Designing a minibinder against a NUDIX domain protein

The target is a NUDIX domain-containing protein from an Anaerolineae bacterium.

Target sequence: MMLGKFIVNVEGAITHEGRYLLGVRGKGETHEAGVLSLIGGKVEPDDISEGILEATLWRELKEEISLEVGSMVYVESHSFAVDPEKPVVDVVFLCQYIGGEPSITDPNEVEALYWMTAKAIQDDPHIPSWTRNSVAKAEQVRLRLGW

Starting binder sequence: ESVRLTAEEFIDRLKEELEDVPEELIEALKEKYSEDIDFIVAPEETIEKFFKKVKDFFKKTSKSASKESISEILSLLFSGR

This is the structural model for those sequences.
Amino acid sequence: MMLGKFIVNVEGAITHEGRYLLGVRGKGETHEAGVLSLIGGKVEPDDISEGILEATLWRELKEEISLEVGSMVYVESHSFAVDPEKPVVDVVFLCQYIGGEPSITDPNEVEALYWMTAKAIQDDPHIPSWTRNSVAKAEQVRLRLGW
Amino acid sequence: ESVRLTAEEFIDRLKEELEDVPEELIEALKEKYSEDIDFIVAPEETIEKFFKKVKDFFKKTSKSASKESISEILSLLFSGR
Repeated sequence: MMLGKFIVNVEGAITHEGRYLLGVRGKGETHEAGVLSLIGGKVEPDDISEGILEATLWRELKEEISLEVGSMVYVESHSFAVDPEKPVVDVVFLCQYIGGEPSITDPNEVEALYWMTAKAIQDDPHIPSWTRNSVAKAEQVRLRLGW
Repeated sequence: ESVRLTAEEFIDRLKEELEDVPEELIEALKEKYSEDIDFIVAPEETIEKFFKKVKDFFKKTSKSASKESISEILSLLFSGR
């Protein structure tokens, strides 16, 4: 019996003053280049620690866009398999921005960053439905927490 | 590397790239963009790429200000296409 492998992806619904940070996927991305999405990354096979989802997201945000977040609150998780041989578990956190000057480290990964209201995200048909849905759920959590 | 622009700064730079665009359209873009977006962070090269898409749109359509124009411009600015 062969062991199944999952890609574990984490995404941040990063909020500041009622806005959310979205990035334009760079041309070097294998999927959805040019599409607005949440910022995130994959858990690396060699990373072994407690709190690995949060640690991975914190690292990716710091390294990719020079951004620091504090509190991270679970919003939802999904599973999907665009490639049936590479199933994905994707976990979304609501993240409170606390510092850093956002910047683009590698345009081939993230081409631009936008701080947008949840309403603007909901109303934009060019933003994928799963991203719009994740932000909507994150906004419900944000309002409940009083952020 | 990357620049950080407010919505107004971003649209003012776009205005400098355009010819014969009504001031009413520019003000409408600023108003709409400011309601929805606080700022953009991107390399200068990327910003110029976005502006080129908008310039090409105006050259092909001989544009006057309208609600459809604003929506199309915002779509061009937000996508990598």

All structures and effects on binding described here are computed, and none has been tested by experiment.

The first step puts glycine in place of the binder's Asp38, a substitution predicted to enhance affinity for the target. Asp38, in the second strand, forms a salt bridge with the target's Arg19 and a backbone hydrogen bond with its Trp115. Glycine keeps only the backbone bond. The contacts do not explain the gain, but the salt bridge is evidently dispensable. This variant becomes the template, the best design so far, on which further edits are made and judged.

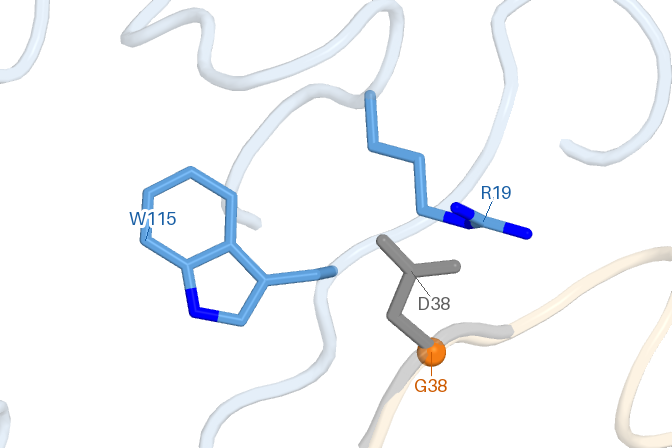
Glycine in place of Asp38 near Arg19 and Trp115, with the old side chain gray, the new one orange and target residues blue. Only one of the repeated predictions is pictured each time, with dashes for its possible hydrogen bonds; some don't hold up in repeat predictions, and the text doesn't count them.

Next, the binder receives tryptophan in place of Tyr33 and glutamine in place of Ala42. Relative to the template, the pair greatly weakens the predicted association, and no reliable bound arrangement emerges. Tyr33, in the second helix, only grazes the target's Tyr114, while Ala42, in the second strand, rests against its Ala112. Both replacements are larger, so crowding is plausible at either site. Neither is kept.

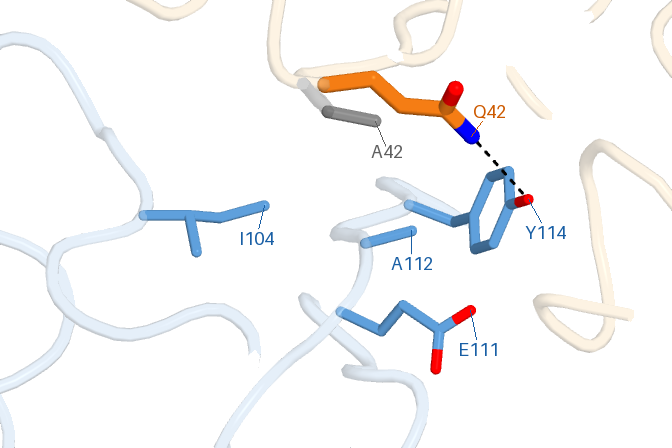
Glutamine in place of Ala42, with the target's Ile104, Glu111, Ala112 and Tyr114.

When threonine in place of Ser34 and phenylalanine in place of Leu77 are introduced into the template, predicted binding declines. Both keep their backbone hydrogen bonds, to the target's Arg19 and Tyr114 respectively, and Phe77 adds packing against Tyr114. However, the binder's Phe50, Ser75 and Gly80 lose contacts with the target's Ala112, His126 and Gly34. The added bulk may shift the surrounding interface, and the template stands.

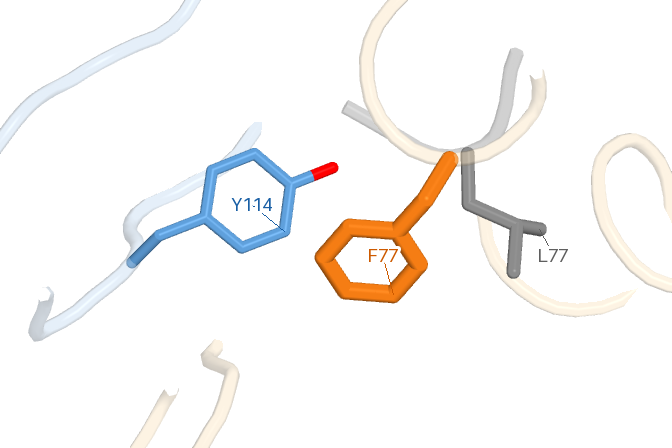
Phenylalanine in place of Leu77, beside the target's Tyr114.

With proline in place of Gly38 and lysine in place of Arg81, the binder is expected to bind far less tightly, and its position becomes uncertain. In the template, Gly38 pairs with the backbone of the target's Trp115, and the terminal Arg81 lies against its His126. Proline has no amide hydrogen and fits poorly within paired strands, making it the likelier cause, although it is not tested alone. Both edits are dropped.

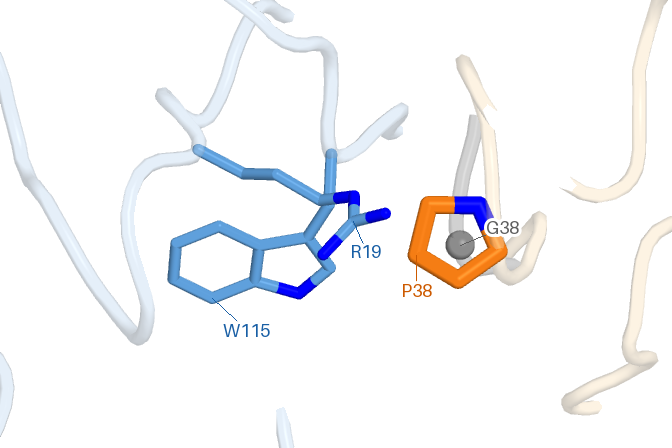
Proline in place of Gly38, with the target's Arg19 and Trp115.

Another step puts proline in place of Lys63 and arginine in place of Phe78. Judged against the template, this variant's predicted hold is firmer. Binder position 63 lies in a loop and makes no lasting target contact with either residue. In the fourth helix, Phe78 lies against the target's Tyr114 and Met116, whereas Arg78 meets Leu36 and Met116 and forms a salt bridge with Asp124. Arginine's long stem and charged tip plausibly suit this mixed surface, though proline could also help by stiffening its loop. Both edits join the template.

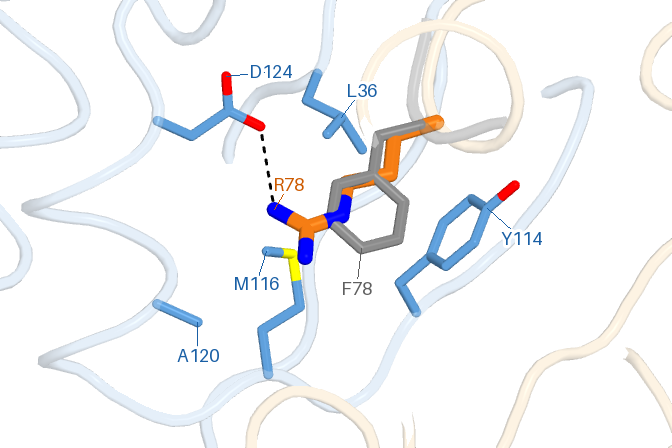
Arginine in place of Phe78, with the target's Leu36, Tyr114, Met116, Ala120 and Asp124.

Substituting arginine in place of Asp36 and valine in place of Ala42 reduces predicted affinity. Arg36, in the binder's second helix, still touches the target's Ala120 and gains a salt bridge with Asp124, but loses the backbone bond to Thr117. Val42 stays against the target's Ala112. Elsewhere, the binder's Lys49, Phe50 and Ser75 part from Glu111, Ala112 and His126. The new charge pair apparently cannot offset these losses, and neither edit is retained.

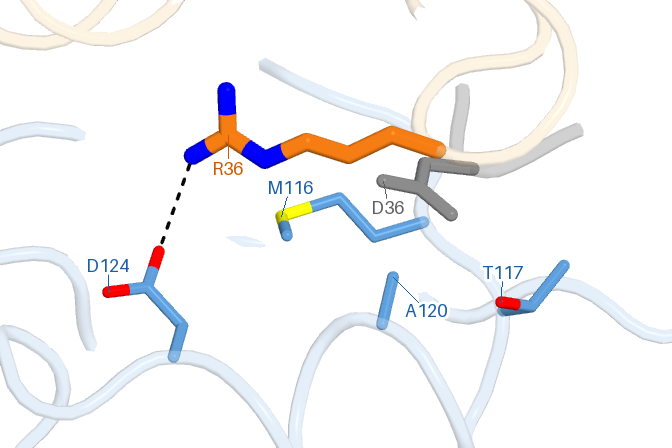
Arginine in place of Asp36, with the target's Met116, Thr117, Ala120 and Asp124.

Relative to the template, arginine in place of Ser2 together with valine in place of Ala42 sharply weakens the modeled association, leaving no trustworthy placement. Ser2, near the binder's amino terminus, normally hydrogen bonds to the backbone of the target's Ile104. Val42 still allowed a defined complex in the previous step, which suggests that Arg2 adds trouble, perhaps by being too long to replace that close bond. The template is unchanged.

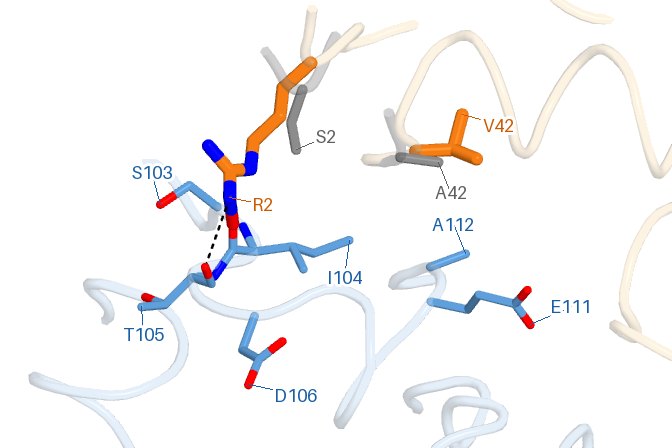
Arginine in place of Ser2 and valine in place of Ala42, with the target's Ser103, Ile104, Glu111 and Ala112.

When the template receives methionine in place of Tyr33 and isoleucine in place of Val41, predicted binding improves greatly. Met33, like tyrosine, only brushes the target's Tyr114. Ile41 preserves valine's backbone bond and packing with the target's Leu113 and also reaches Pro102, so its extra carbon may fill a hydrophobic gap. The binder's Phe50, Ser79 and Arg81 gain contacts with the target's Val24, Gly34 and Glu32, while its Ser34 releases Arg19. The edits share the credit, and both are carried forward.

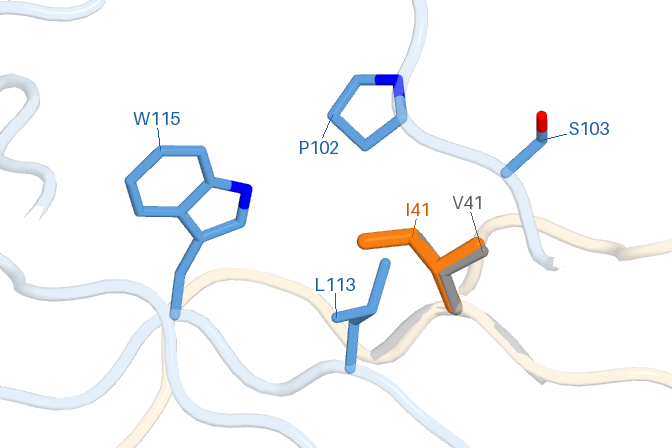
Isoleucine in place of Val41, with the target's Pro102, Ser103, Leu113 and Trp115.

Following a step with asparagine in place of Ile40 and valine in place of Thr46, the binder is expected to bind much less tightly, and the model cannot place it with confidence. Ile40 had covered the target's Tyr114, and Thr46, in the third helix, had hydrogen bonded to the backbone of its Glu111. One edit makes a hydrophobic contact polar and the other removes a hydroxyl, so either could be responsible. Both are discarded.

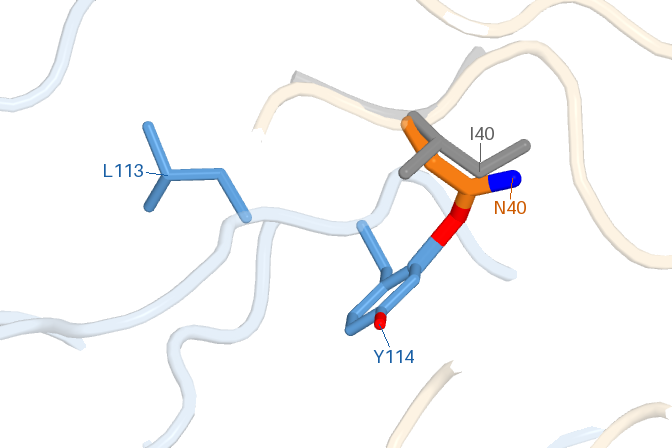
Asparagine in place of Ile40, with the target's Leu113 and Tyr114.

With valine in place of Ile37 and arginine in place of Lys49, the predicted hold on the target is firmer than the template's. Val37, in the loop before the second strand, maintains contact with the target's Tyr114. Arg49, in the third helix, keeps the salt bridge with Glu111 and now leans against the target's Lys27, despite their like charges. The binder's Met33 settles onto Tyr114 and its Phe50 onto Glu111, suggesting that these conservative edits allow a closer fit. Both enter the template.

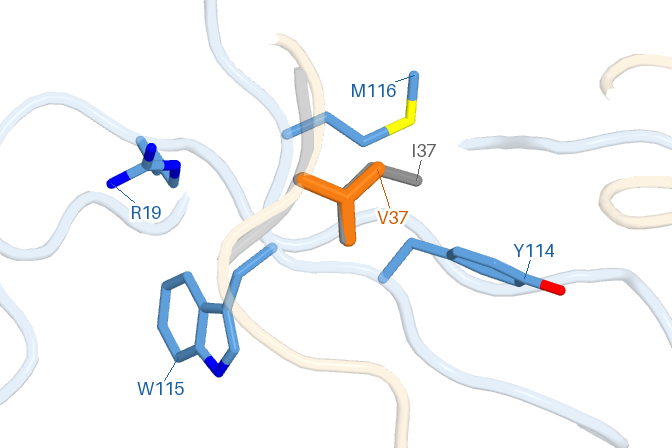
Valine in place of Ile37, with the target's Arg19, Tyr114, Trp115 and Met116.

At the binder's tail, arginine in place of Gly80 and tyrosine in place of Arg81 lower the computed affinity. Both keep their hydrogen bonds to the target's backbone and add contacts around its Gly34, and Arg80 forms a salt bridge with its Glu111. Meanwhile, the binder's Thr46 loses its hydrogen bond to Glu111, and Phe50 loses its packing there. Arg80 may be competing for a site already well served. The template stays.

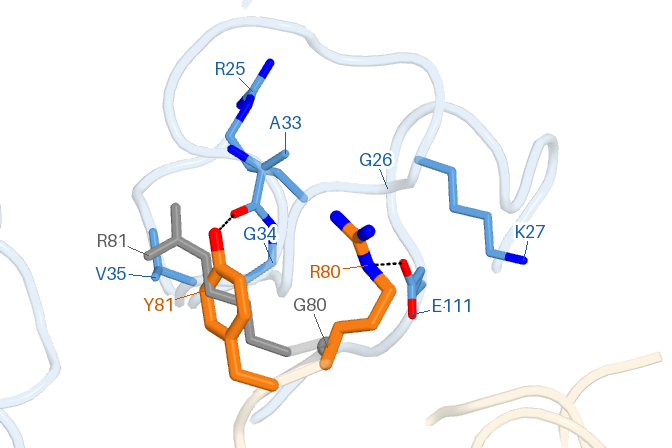
Arginine in place of Gly80 and tyrosine in place of Arg81, with the target's Lys27, Ala33, Gly34, Val35 and Glu111.

Compared with the template, lysine in place of Glu35 and isoleucine in place of Asp36 markedly weaken the predicted association. Binder position 35 is peripheral with either residue. Ile36 still meets the target's Ala120 but, like arginine earlier, loses the backbone bond to Thr117. The binder's Met33 and Phe50 also slip off Tyr114 and Glu111. Aspartate may help shape the end of this helix, and the added positive charge near the target's Arg19 may also hurt. Neither edit is kept.

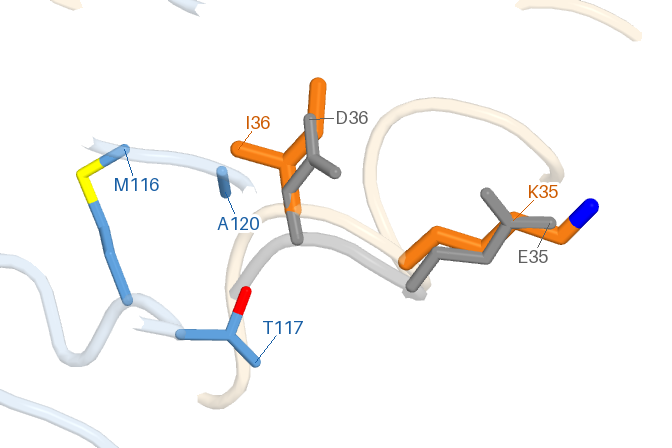
Isoleucine in place of Asp36 and lysine in place of Glu35, with the target's Met116, Thr117 and Ala120.

When tyrosine in place of Ser75 and leucine in place of Gly80 are introduced, modeled binding declines. Tyr75 touches the target's His126 but lacks serine's hydrogen bond to it. Leu80 keeps the backbone bond to Gly34 and adds contacts with the target's Val24 and Glu111. The binder's Phe50 moves from Glu111 to Tyr114, which Met33 leaves, and its Arg4 gains a salt bridge with Glu101. As with Arg80, a side chain here may displace Phe50. The edits are set aside.

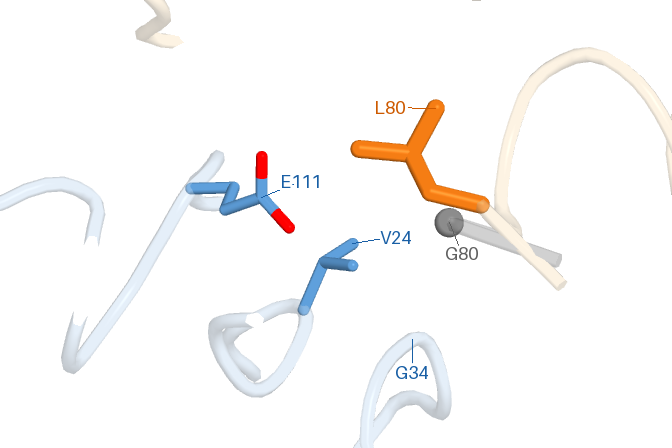
Leucine in place of Gly80, with the target's Val24, Gly34 and Glu111.

With threonine in place of Ala42 as the only edit, the binder is predicted to bind far less tightly. Thr42 remains against the target's Ala112 and adds a hydrogen bond to the Glu111 backbone, but the binder's Thr46 loses its own bond and packing there, and Met33 leaves Tyr114. New hydrogen bonds from the binder's Ser34 and Ser75 do not compensate. Together with the glutamine and valine variants, this suggests room for only a very small side chain. Alanine stays.

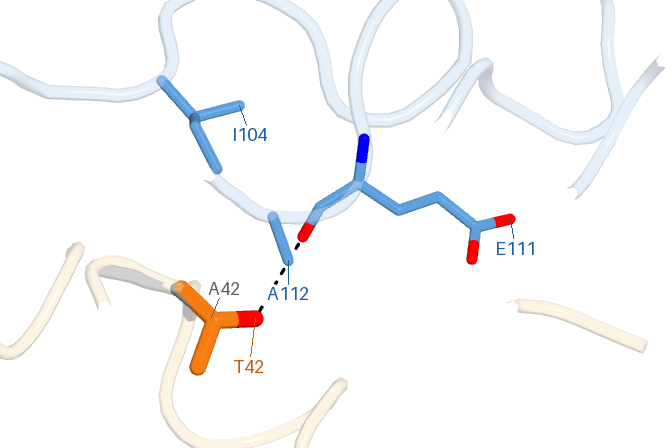
Threonine in place of Ala42, with the target's Ile104, Glu111 and Ala112.

A variant with phenylalanine in place of both Asp36 and Ile41 has a much looser predicted hold than the template. Phe36 trades the backbone bond with the target's Thr117 for one with Arg19. Phe41 keeps isoleucine's contacts and extends to the target's Trp115. Yet the binder's Met33 loses Tyr114, and its Thr46 and Phe50 loosen from Glu111. The rings may be too bulky to let the strand seat properly, though their effects cannot be separated. Both are dropped.

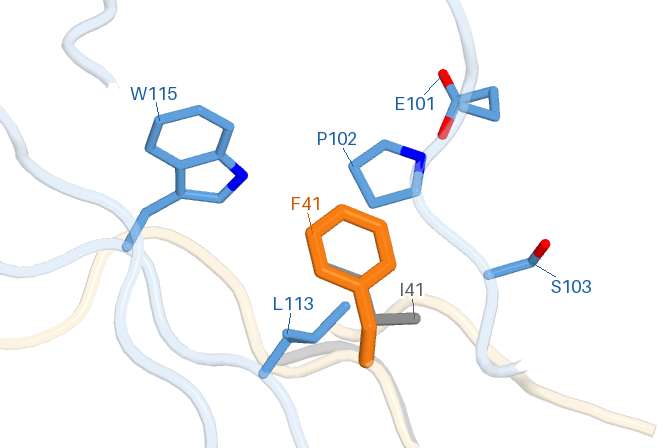
Phenylalanine in place of Ile41, with the target's Pro102, Leu113 and Trp115.

Substituting glycine in place of Glu35 and glutamine in place of Arg78 reduces predicted affinity. Binder position 35 stays at the fringe of the interface. Gln78 lies against the target's Tyr114, as Arg78 does in the current template, but cannot form the salt bridge with Asp124, and Phe50 loses touch with Glu111. This supports a role for the positive charge, although glycine may also destabilize its helix. The template is retained.

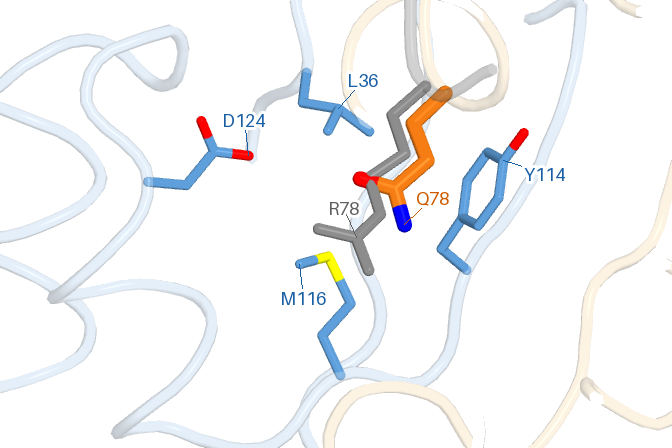
Glutamine in place of Arg78, with the target's Leu36, Tyr114, Met116 and Asp124.

Relative to the template, aspartate in place of Arg49 weakens the computed association. Arg49 sits between the target's Lys27 and Glu111, and aspartate switches the salt bridge from Glu111 to Lys27. That removes a like-charge pairing, but the binder's Thr46 loses its hydrogen bond to Glu111 and Phe50 its packing there. Glu111 appears to be the more valuable partner, and arginine stays.

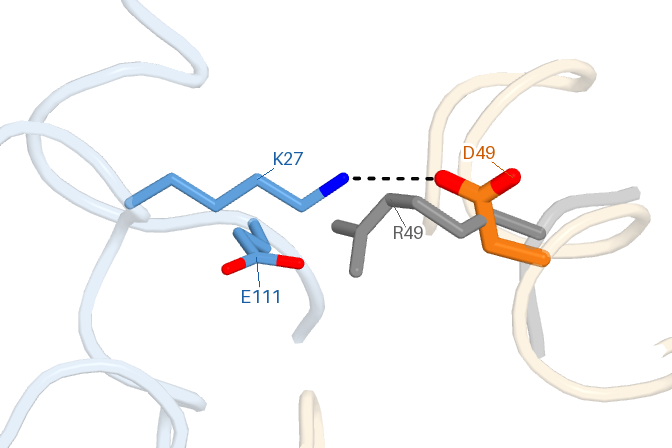
Aspartate in place of Arg49, with the target's Lys27 and Glu111.

When isoleucine in place of Arg4 and leucine in place of Arg49 are introduced, predicted binding declines. Ile4, in the binder's first strand, rests against the target's Glu101, which arginine only skims. Leu49 makes no persistent target contact, and the binder's Phe50 and Ser79 let go of Glu111 and Gly34. The missing salt bridge is a likely cause, consistent with the aspartate result. Neither edit is adopted.

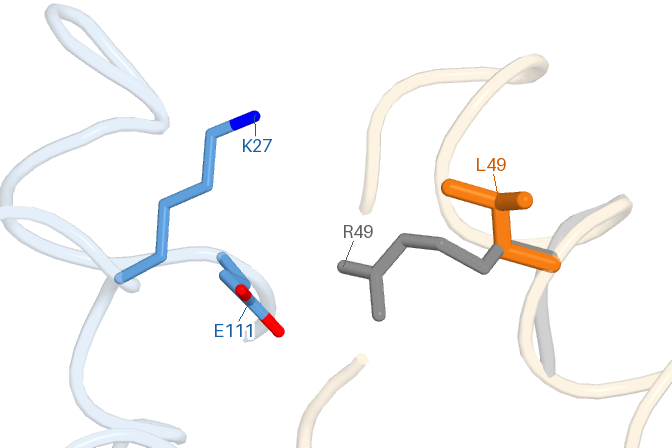
Leucine in place of Arg49, with the target's Lys27 and Glu111.

With phenylalanine in place of Ile40, the binder is expected to bind much less tightly. The ring keeps contact with the target's Tyr114 and also reaches Ala112, but the binder's Met33 and Phe50 lose their packing against Tyr114 and Glu111. Because this edit comes alone, it suggests that shape matters here as well as hydrophobicity. Isoleucine stays.

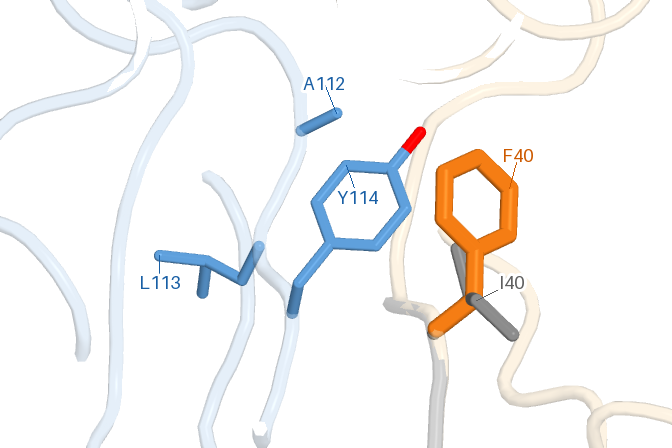
Phenylalanine in place of Ile40, with the target's Ala112, Leu113 and Tyr114.

The best design overall is therefore the template carrying Met33, Val37, Gly38, Ile41, Arg49, Pro63 and Arg78. It is predicted to bind far better than the starting binder, with a confidently modeled interface.

Final binder sequence: ESVRLTAEEFIDRLKEELEDVPEELIEALKEKMSEDVGFIIAPEETIERFFKKVKDFFKKTSPSASKESISEILSLLRSGR

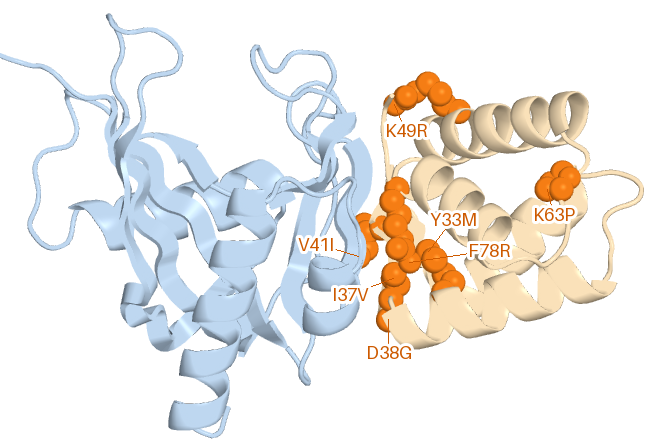
The final complex, with the target pale blue, the binder pale orange and side chains that differ from the start as orange spheres.

For this target, the predictions favor a binder strand whose backbone pairs with Leu113 and Trp115 and whose side chains are closely matched in size to the surface. On the binder, that means glycine at 38, isoleucine at 40 and 41, and alanine at 42, with Met33 and Val37 joining Ile40 around the target's Tyr114. Proline in this strand, aromatic rings at 40 or 41, a polar residue at 40 and larger residues at 42 all appear in variants with weaker predicted binding.

Around the strand, the models favor binder arginines at 49 and 78, facing the target's Glu111 and Asp124, with Thr46 and Phe50 left undisturbed beside Glu111. They also favor keeping the binder's Ser2, Asp36, Ser75 and Gly80, which hydrogen bond to the target's Ile104, Thr117, His126 and Gly34, though the evidence for these comes from paired edits. Above all, the predictions argue against adding bulk or a new local contact at the expense of those already made around Glu111 and Tyr114.